# Designing a minibinder for a Pseudanabaena nucleotidyltransferase domain

How does a small protein cover a surface that is both oily and charged? Nonpolar side chains gain from leaving water, while buried charges pay a price unless they find partners. That is the problem posed by this site on a polymerase beta nucleotidyltransferase domain-containing protein from Pseudanabaena.

Target sequence: MSEIINTPNRPLSELKQLVPNLVQEIPFLKLLILFGSRSTEQNHEDSDYDFALIYDREIYQDWKTKGGSWFGLYSIFENIFELPNEAVDLVDLNRCSEILAHVIACDGKLLYEKRSGEYDEFLKRSLMSHEQTKKMRQEQRQSLERKLQMLGV

Starting 65-residue binder: MSKRTRRKYFARALVRAGKFDPYDPVEEYSEDYGASEDLSDDDIEEAKEMLAGFIREQLAILRNL

Predicted structure:
Amino acid sequence: MSEIINTPNRPLSELKQLVPNLVQEIPFLKLLILFGSRSTEQNHEDSDYDFALIYDREIYQDWKTKGGSWFGLYSIFENIFELPNEAVDLVDLNRCSEILAHVIACDGKLLYEKRSGEYDEFLKRSLMSHEQTKKMRQEQRQSLERKLQMLGV
Amino acid sequence: MSKRTRRKYFARALVRAGKFDPYDPVEEYSEDYGASEDLSDDDIEEAKEMLAGFIREQLAILRNL
């Protein structure tokens, strides 16, 4: 019996229909965005589903005291969206790099906002001009090169 | 989720954040991401190798600006 399952293609509309079930499991969710190849329809059969989220930190921390964890979110997303193991990648928008936030703001597709205006506020703080992105990419590259040398691997 | 998969996702999250201590990458995110399990020195070394791999991947992306 084969267990090999290609990552199913879940169009944006199907993901949106399942969001109420997700929010029921993780009530701390404030913003959810699909980004990456699945949002631009440039995906391959092995492409991950890249989700970016903003959440209420106080409610999240309380949820963690009751046995929750960030890595537990991967399983919840997989179960709710009916995706196989390791098909989901999650980005914490409160802790991601400014360059990644900009890319998500440019190319992402909104799946959920808890209150009207959450998405617009994310866009306002995350979009950068071409000159800002050029400078930031150069700075990030230099920082990562230094950190790679410091790891000594 | 396996321990190895959790370390992979943790290391990727650190690189994507762009702010981490390369000498102690686990501690910076452990409180926020619920990685409350004790990690051995071997686990930390594996996390460093995975983190370096993800950094090299990010550097390749950034060089193709």

Every structure and effect here is computed, and none is measured. Each mutant is compared with the parent sequence, meaning the best binder so far.

## The binder's second and third helices

Is Glu46Leu a favourable change for binding the target?

Prediction: No, unfavourable. Binder Glu46, in helix 3, has no steady target contact, yet with leucine the model cannot place the binder reliably. The contacts do not explain this.

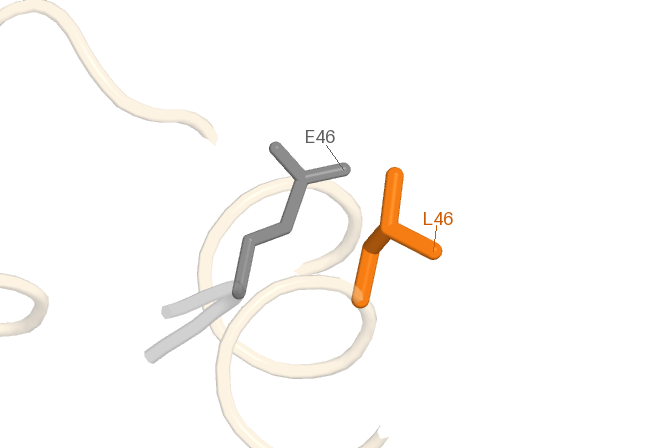
Glu46Leu, with no target residue near enough to draw; close-ups show old side chains in gray, new ones in orange and target residues in blue. Here and below, any dashes link polar atoms that lie close in one sampled model; a bond that most other predictions lack is treated as absent in the text.

If the parent sequence acquires Pro25Phe, Asp32Glu and Ile61Phe, which way does binding move?

Prediction: Sharply upward. In helix 2, binder residue 25 stays clear of the target, while residue 32 trades its salt bridge with target Arg95 for one with target Lys64. In helix 3, Phe61 reaches target Val103, where isoleucine makes no steady contact. Added nonpolar burial is a plausible cause, but the credit cannot be divided. This mutant becomes the parent sequence.

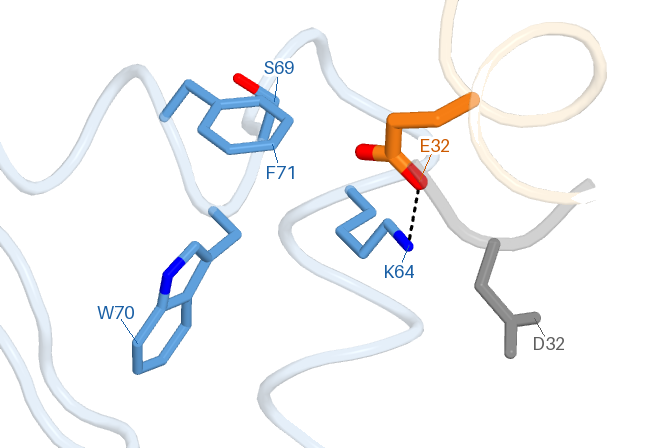
Asp32Glu, with the old binder laid onto the new pose, beside target Lys64, Trp70 and Phe71.

What is the verdict on Arg12Ile, Leu51Pro and Leu62Phe: tighter, looser or the same?

Prediction: Much looser. In the parent, Arg12 pairs with target Asp89, Leu51 rests on target Leu151, and Leu62 fits against target Ile99, Gln140 and Arg141. The mutant has no dependable pose. A lost charge, a proline within helix 3 and an oversized ring are all suspects.

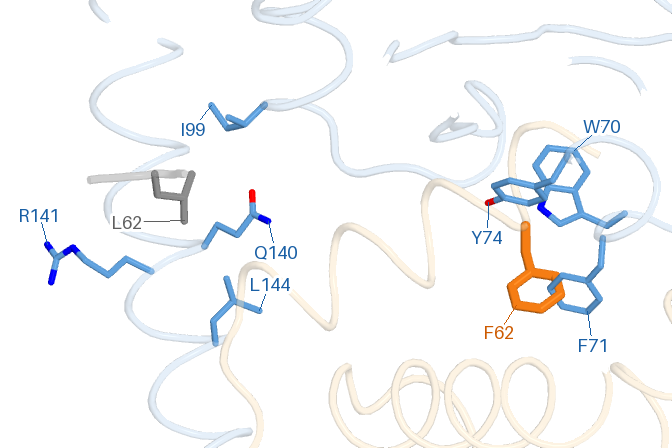
Leu62Phe, laid onto the earlier design's pose, among target Ile99, Gln140, Arg141 and Leu144.

Does Leu65Glu favour binding?

Prediction: No, it is unfavourable. The binder's last residue, as leucine, touches target Val103 and Arg137; glutamate keeps only Arg137. Salt bridges appear elsewhere, from binder Glu28 to target Arg95 and binder Arg63 to target Glu145, but apparently cannot repay the lost hydrophobic contact.

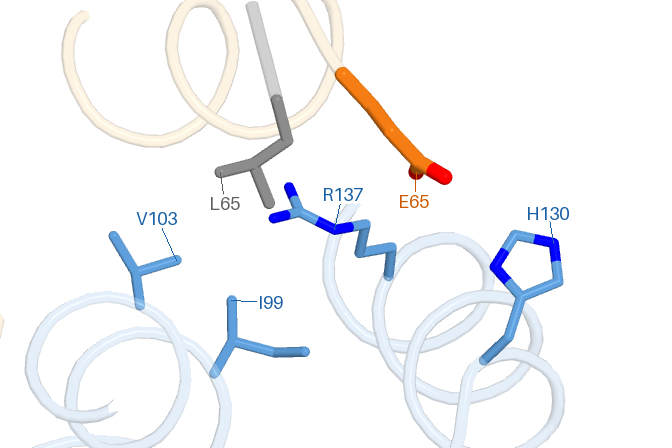
Leu65Glu beside target Ile99, Val103 and Arg137.

## The target's Asp89 strand and the helix 3 contacts

Suppose the parent takes on Arg16His and Glu32His. Where does binding go?

Prediction: Downward, most likely. At binder position 16, in helix 1, histidine still lies against target Val91 and Leu100, but the salt bridge to target Asp89 becomes a hydrogen bond. Binder His32 gives up target Lys64 for a backbone hydrogen bond to target Tyr60. Histidine is largely uncharged, so the lost pairings may explain the decline, even though binder Arg12 picks up target Asp48.

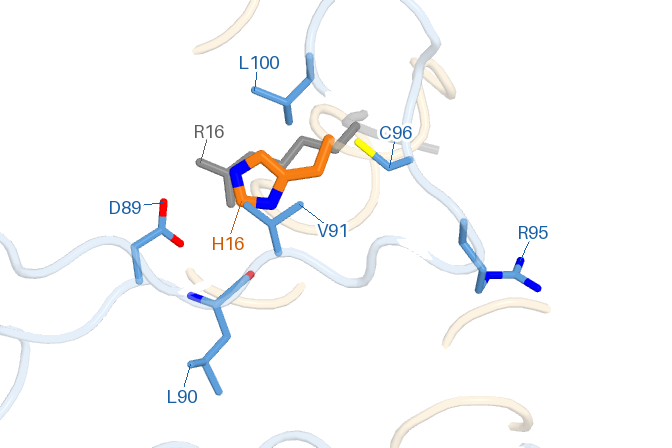
Arg16His near target Asp89, Leu90, Val91 and Leu100.

Tighter, looser or unchanged with Ala52Leu and Phe61Ile?

Prediction: Far looser. In the parent, binder Ala52 sits against target Val153 and binder Phe61 against target Val103. With both replaced, no trustworthy pose emerges. Leucine may crowd a close fit, while isoleucine restores a side chain that falls short of the target in the starting design.

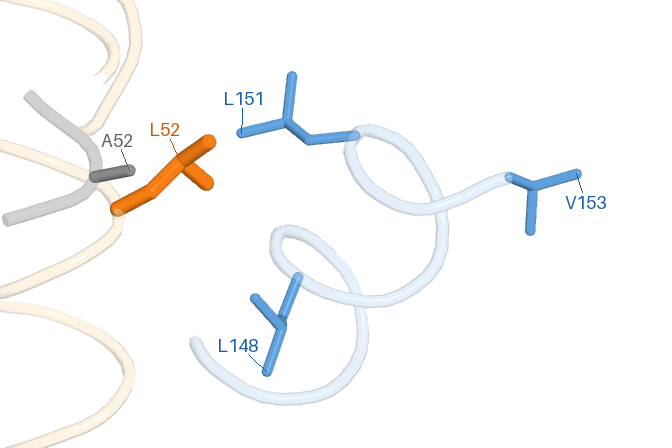
Ala52Leu beside target Leu148, Leu151 and Val153.

Would you call Arg12Lys with Phe61Met a favourable change?

Prediction: No, unfavourable. Binder Lys12 preserves the salt bridge to target Asp89. Binder Met61, however, leaves target Val103 and only grazes target Leu100, and binder Tyr9 loses target Phe71. The missing ring at 61 is the more visible loss, though neither mutation is tested alone.

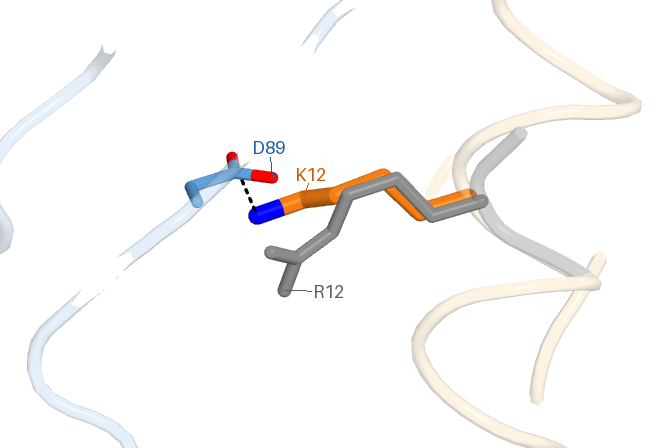
Arg12Lys beside target Asp89.

## Along the target's C-terminal helix

If Phe20Leu and Glu32Ala enter the parent, which direction does binding take?

Prediction: Probably downward. In the loop after helix 1, binder Leu20 keeps phenylalanine's contact with target Lys147 and adds target Leu144. Binder Ala32 loses the bridge to target Lys64 and finds no steady replacement, although binder Glu28 pairs with target Arg95. Either mutation could be responsible.

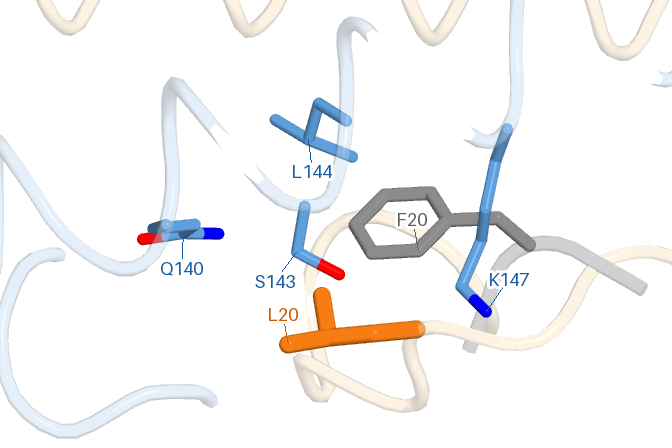
Phe20Leu, with the old binder laid onto the new pose, near target Leu144 and Lys147.

And your verdict on Lys19Leu with Phe20Leu?

Prediction: Looser. Binder residue 19 has no steady target contact in either form. Binder Leu20 again touches target Leu144 and Lys147, now with a backbone hydrogen bond to the latter. Both Leu20 mutants fall behind, hinting that a flat ring suits the lysine's long carbon chain better, but each carries a second mutation.

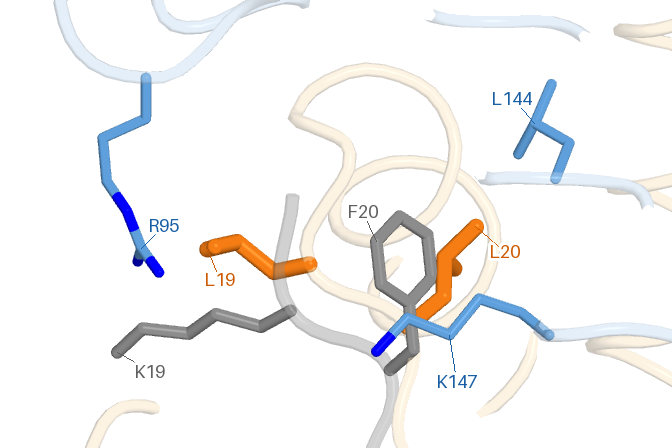
Phe20Leu and Lys19Leu with target Arg95, Leu144 and Lys147.

Is the combination of Lys8Arg, Ala17Gly and Leu62Ala good for binding?

Prediction: No, strongly unfavourable. Binder Arg8 fails to keep lysine's salt bridge with target Glu86. Binder Gly17 gains a backbone hydrogen bond to target Ser97 as binder Arg16 loses its own. Binder Ala62 merely brushes target Arg141, abandoning leucine's contacts with target Ile99, Arg137 and Gln140. That emptied space probably matters, and glycine may also loosen helix 1.

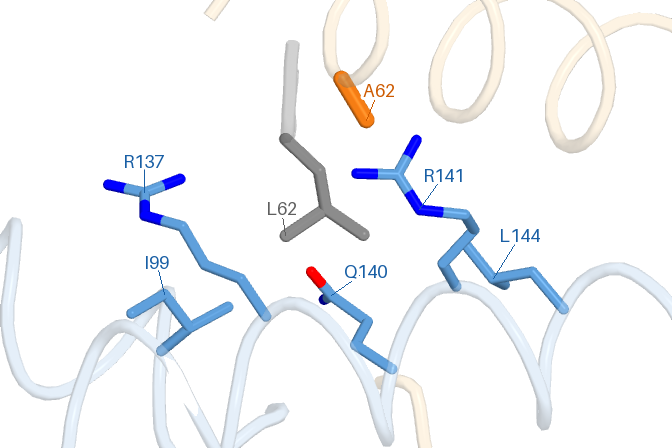
Leu62Ala among target Ile99, Arg137, Gln140 and Arg141.

Imagine the parent with Ala52Phe alone. Does binding rise or fall?

Prediction: It most likely falls. Alanine in binder helix 3 nestles against target Val153, whereas phenylalanine loses that contact and only skims target Leu148 and Leu151. The Glu28 bridge from binder to target Arg95 appears again without rescuing it. Together with the Leu52 mutant, this suggests there is little room here.

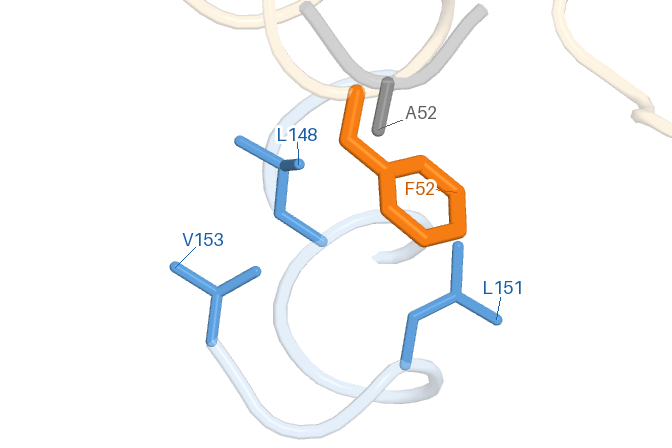
Ala52Phe beside target Leu148, Leu151 and Val153.

## Around target Arg95

Do Arg7Leu and Ala17Asp make binding tighter, looser or no different?

Prediction: Tighter. Binder residue 7 has no steady target contact before or after. Binder Ala17 only grazes target Arg95 and Cys96, but aspartate lies against Arg95 and forms a salt bridge with it. Binder Glu49 also settles onto target Val153. The new charge pair is the likeliest explanation, though Leu7 may contribute indirectly. Both mutations join the parent sequence.

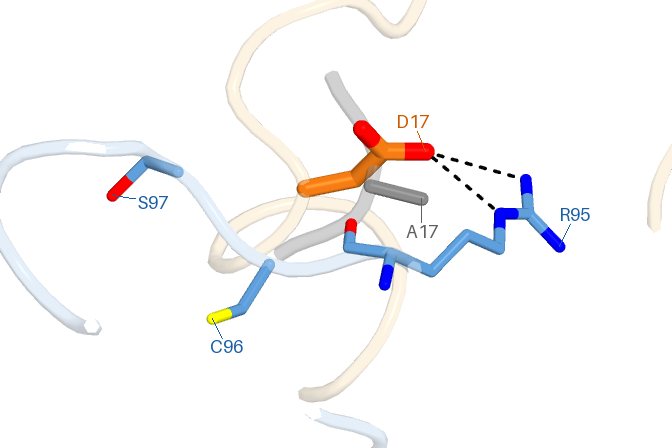
Ala17Asp near target Arg95, Cys96 and Ser97.

May I ask whether Glu32Leu is a favourable change?

Prediction: Yes, favourable. In this parent, binder Glu32 has only glancing contact with target Lys64 and Arg95. Leucine packs against Arg95, presumably covering its nonpolar stem while binder Asp17 answers its charge. The earlier histidine and alanine make no such contact, and come in a parent lacking Asp17. Elsewhere, binder Gln58 gains a hydrogen bond to target Gln140, and binder Gly18 loses one to target Lys147. Leu32 is carried forward.

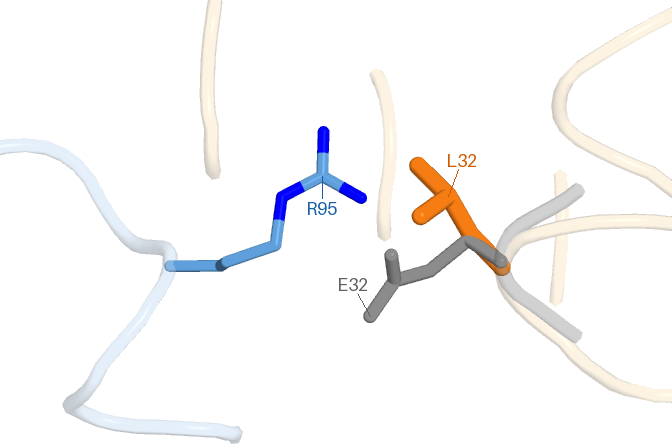
Glu32Leu beside target Arg95.

## The target's aromatic patch and helical face

Were the parent to acquire Arg16Trp and Ile55Tyr, where would binding head?

Prediction: Downward, most likely. Binder Trp16 still covers target Val91 and Leu100, but has only a hydrogen bond in place of the salt bridge to target Asp89, and loses the backbone link to target Ser97. Binder Tyr55 adds target Leu151 to isoleucine's contacts. Meanwhile binder Tyr9 gains hydrogen bonds to target Glu78 and Glu86, but binder Met1 and Arg6 leave target Phe71. The larger rings may be displacing helix 1.

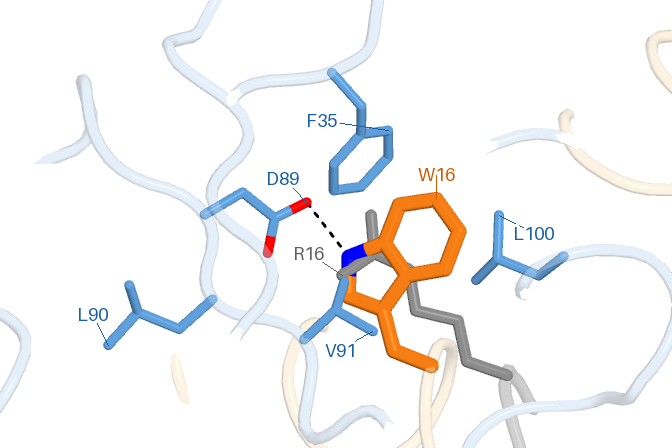
Arg16Trp among target Phe35, Asp89, Val91 and Leu100.

What about Ala35Phe: tighter, looser or the same?

Prediction: Looser. From the binder loop after helix 2, alanine already touches target Phe71, and phenylalanine finds no additional partner. Binder Gly18 regains its hydrogen bond to target Lys147, while binder Gln58 loses its bond to target Gln140. The extra bulk may shift the pose, but the contacts give no clear cause.

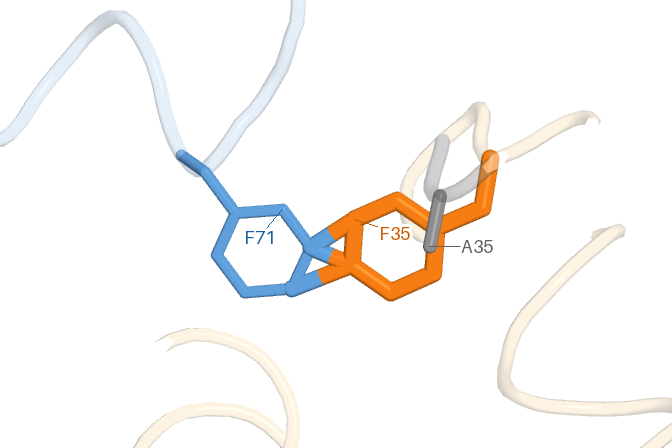
Ala35Phe beside target Phe71.

Is Arg63Glu with Leu65Ile a favourable change?

Prediction: No, unfavourable. Binder residue 63 stays marginal, brushing target Arg141 instead of Arg137. Binder Ile65 keeps target Ile99 and makes a backbone hydrogen bond to target Arg137, but loses target Val103, as Glu65 does. Binder Phe10 gains target Phe71, and the hydrogen bond from binder Gln58 disappears. Leucine's shape may be what reaches the valine, though this mutant cannot isolate it.

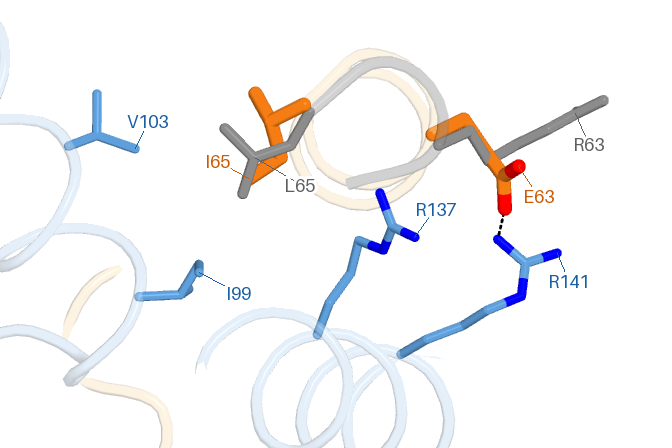
Leu65Ile and Arg63Glu with target Ile99, Val103, Arg137 and Arg141.

## The whole interface

The best design is the Glu32Leu mutant, which differs from the start by Arg7Leu, Ala17Asp, Pro25Phe, Asp32Leu and Ile61Phe. Its modelled interface is confident, and it is predicted to bind far better than the starting binder.

Final sequence: MSKRTRLKYFARALVRDGKFDPYDFVEEYSELYGASEDLSDDDIEEAKEMLAGFIREQLAFLRNL

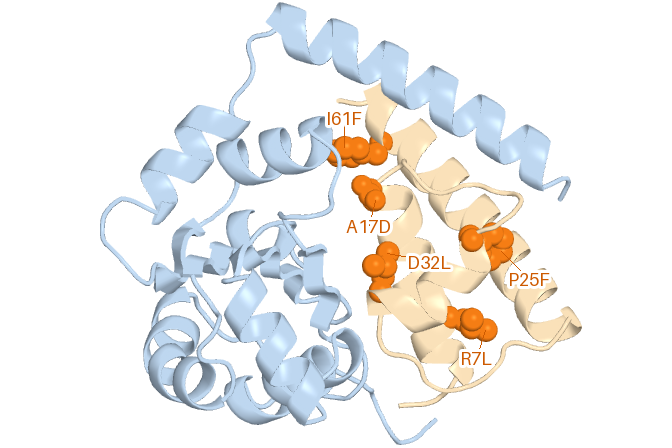
The final complex, with the target in pale blue, the binder in pale orange and side chains that differ from the start as orange spheres.

So what does this target want? The predictions favour well-fitted nonpolar side chains along binder helix 3 and its tail. Leu51, Ile55 and Leu59 line the target's C-terminal helix, Leu62 sits by target Ile99, and Phe61 and Leu65 cover target Val103. Binder Phe20 lies on target Lys147, and binder Tyr9 and Tyr33 meet the aromatic patch around target Phe71.

They also favour matched charges: binder Lys8 for target Glu86, binder Arg12 and Arg16 for target Asp89, and binder Asp17 for target Arg95, with nonpolar Leu32 alongside.

The clearest things to avoid, each predicted to weaken binding on its own, are a bulky ring at binder position 35 or 52, glutamate at 65 and leucine at 46. With less certainty, since these come in combinations, the predictions discourage proline in helix 3, resizing Leu62, replacing the rings at 20 and 61, and removing the positive charges that face target Asp89.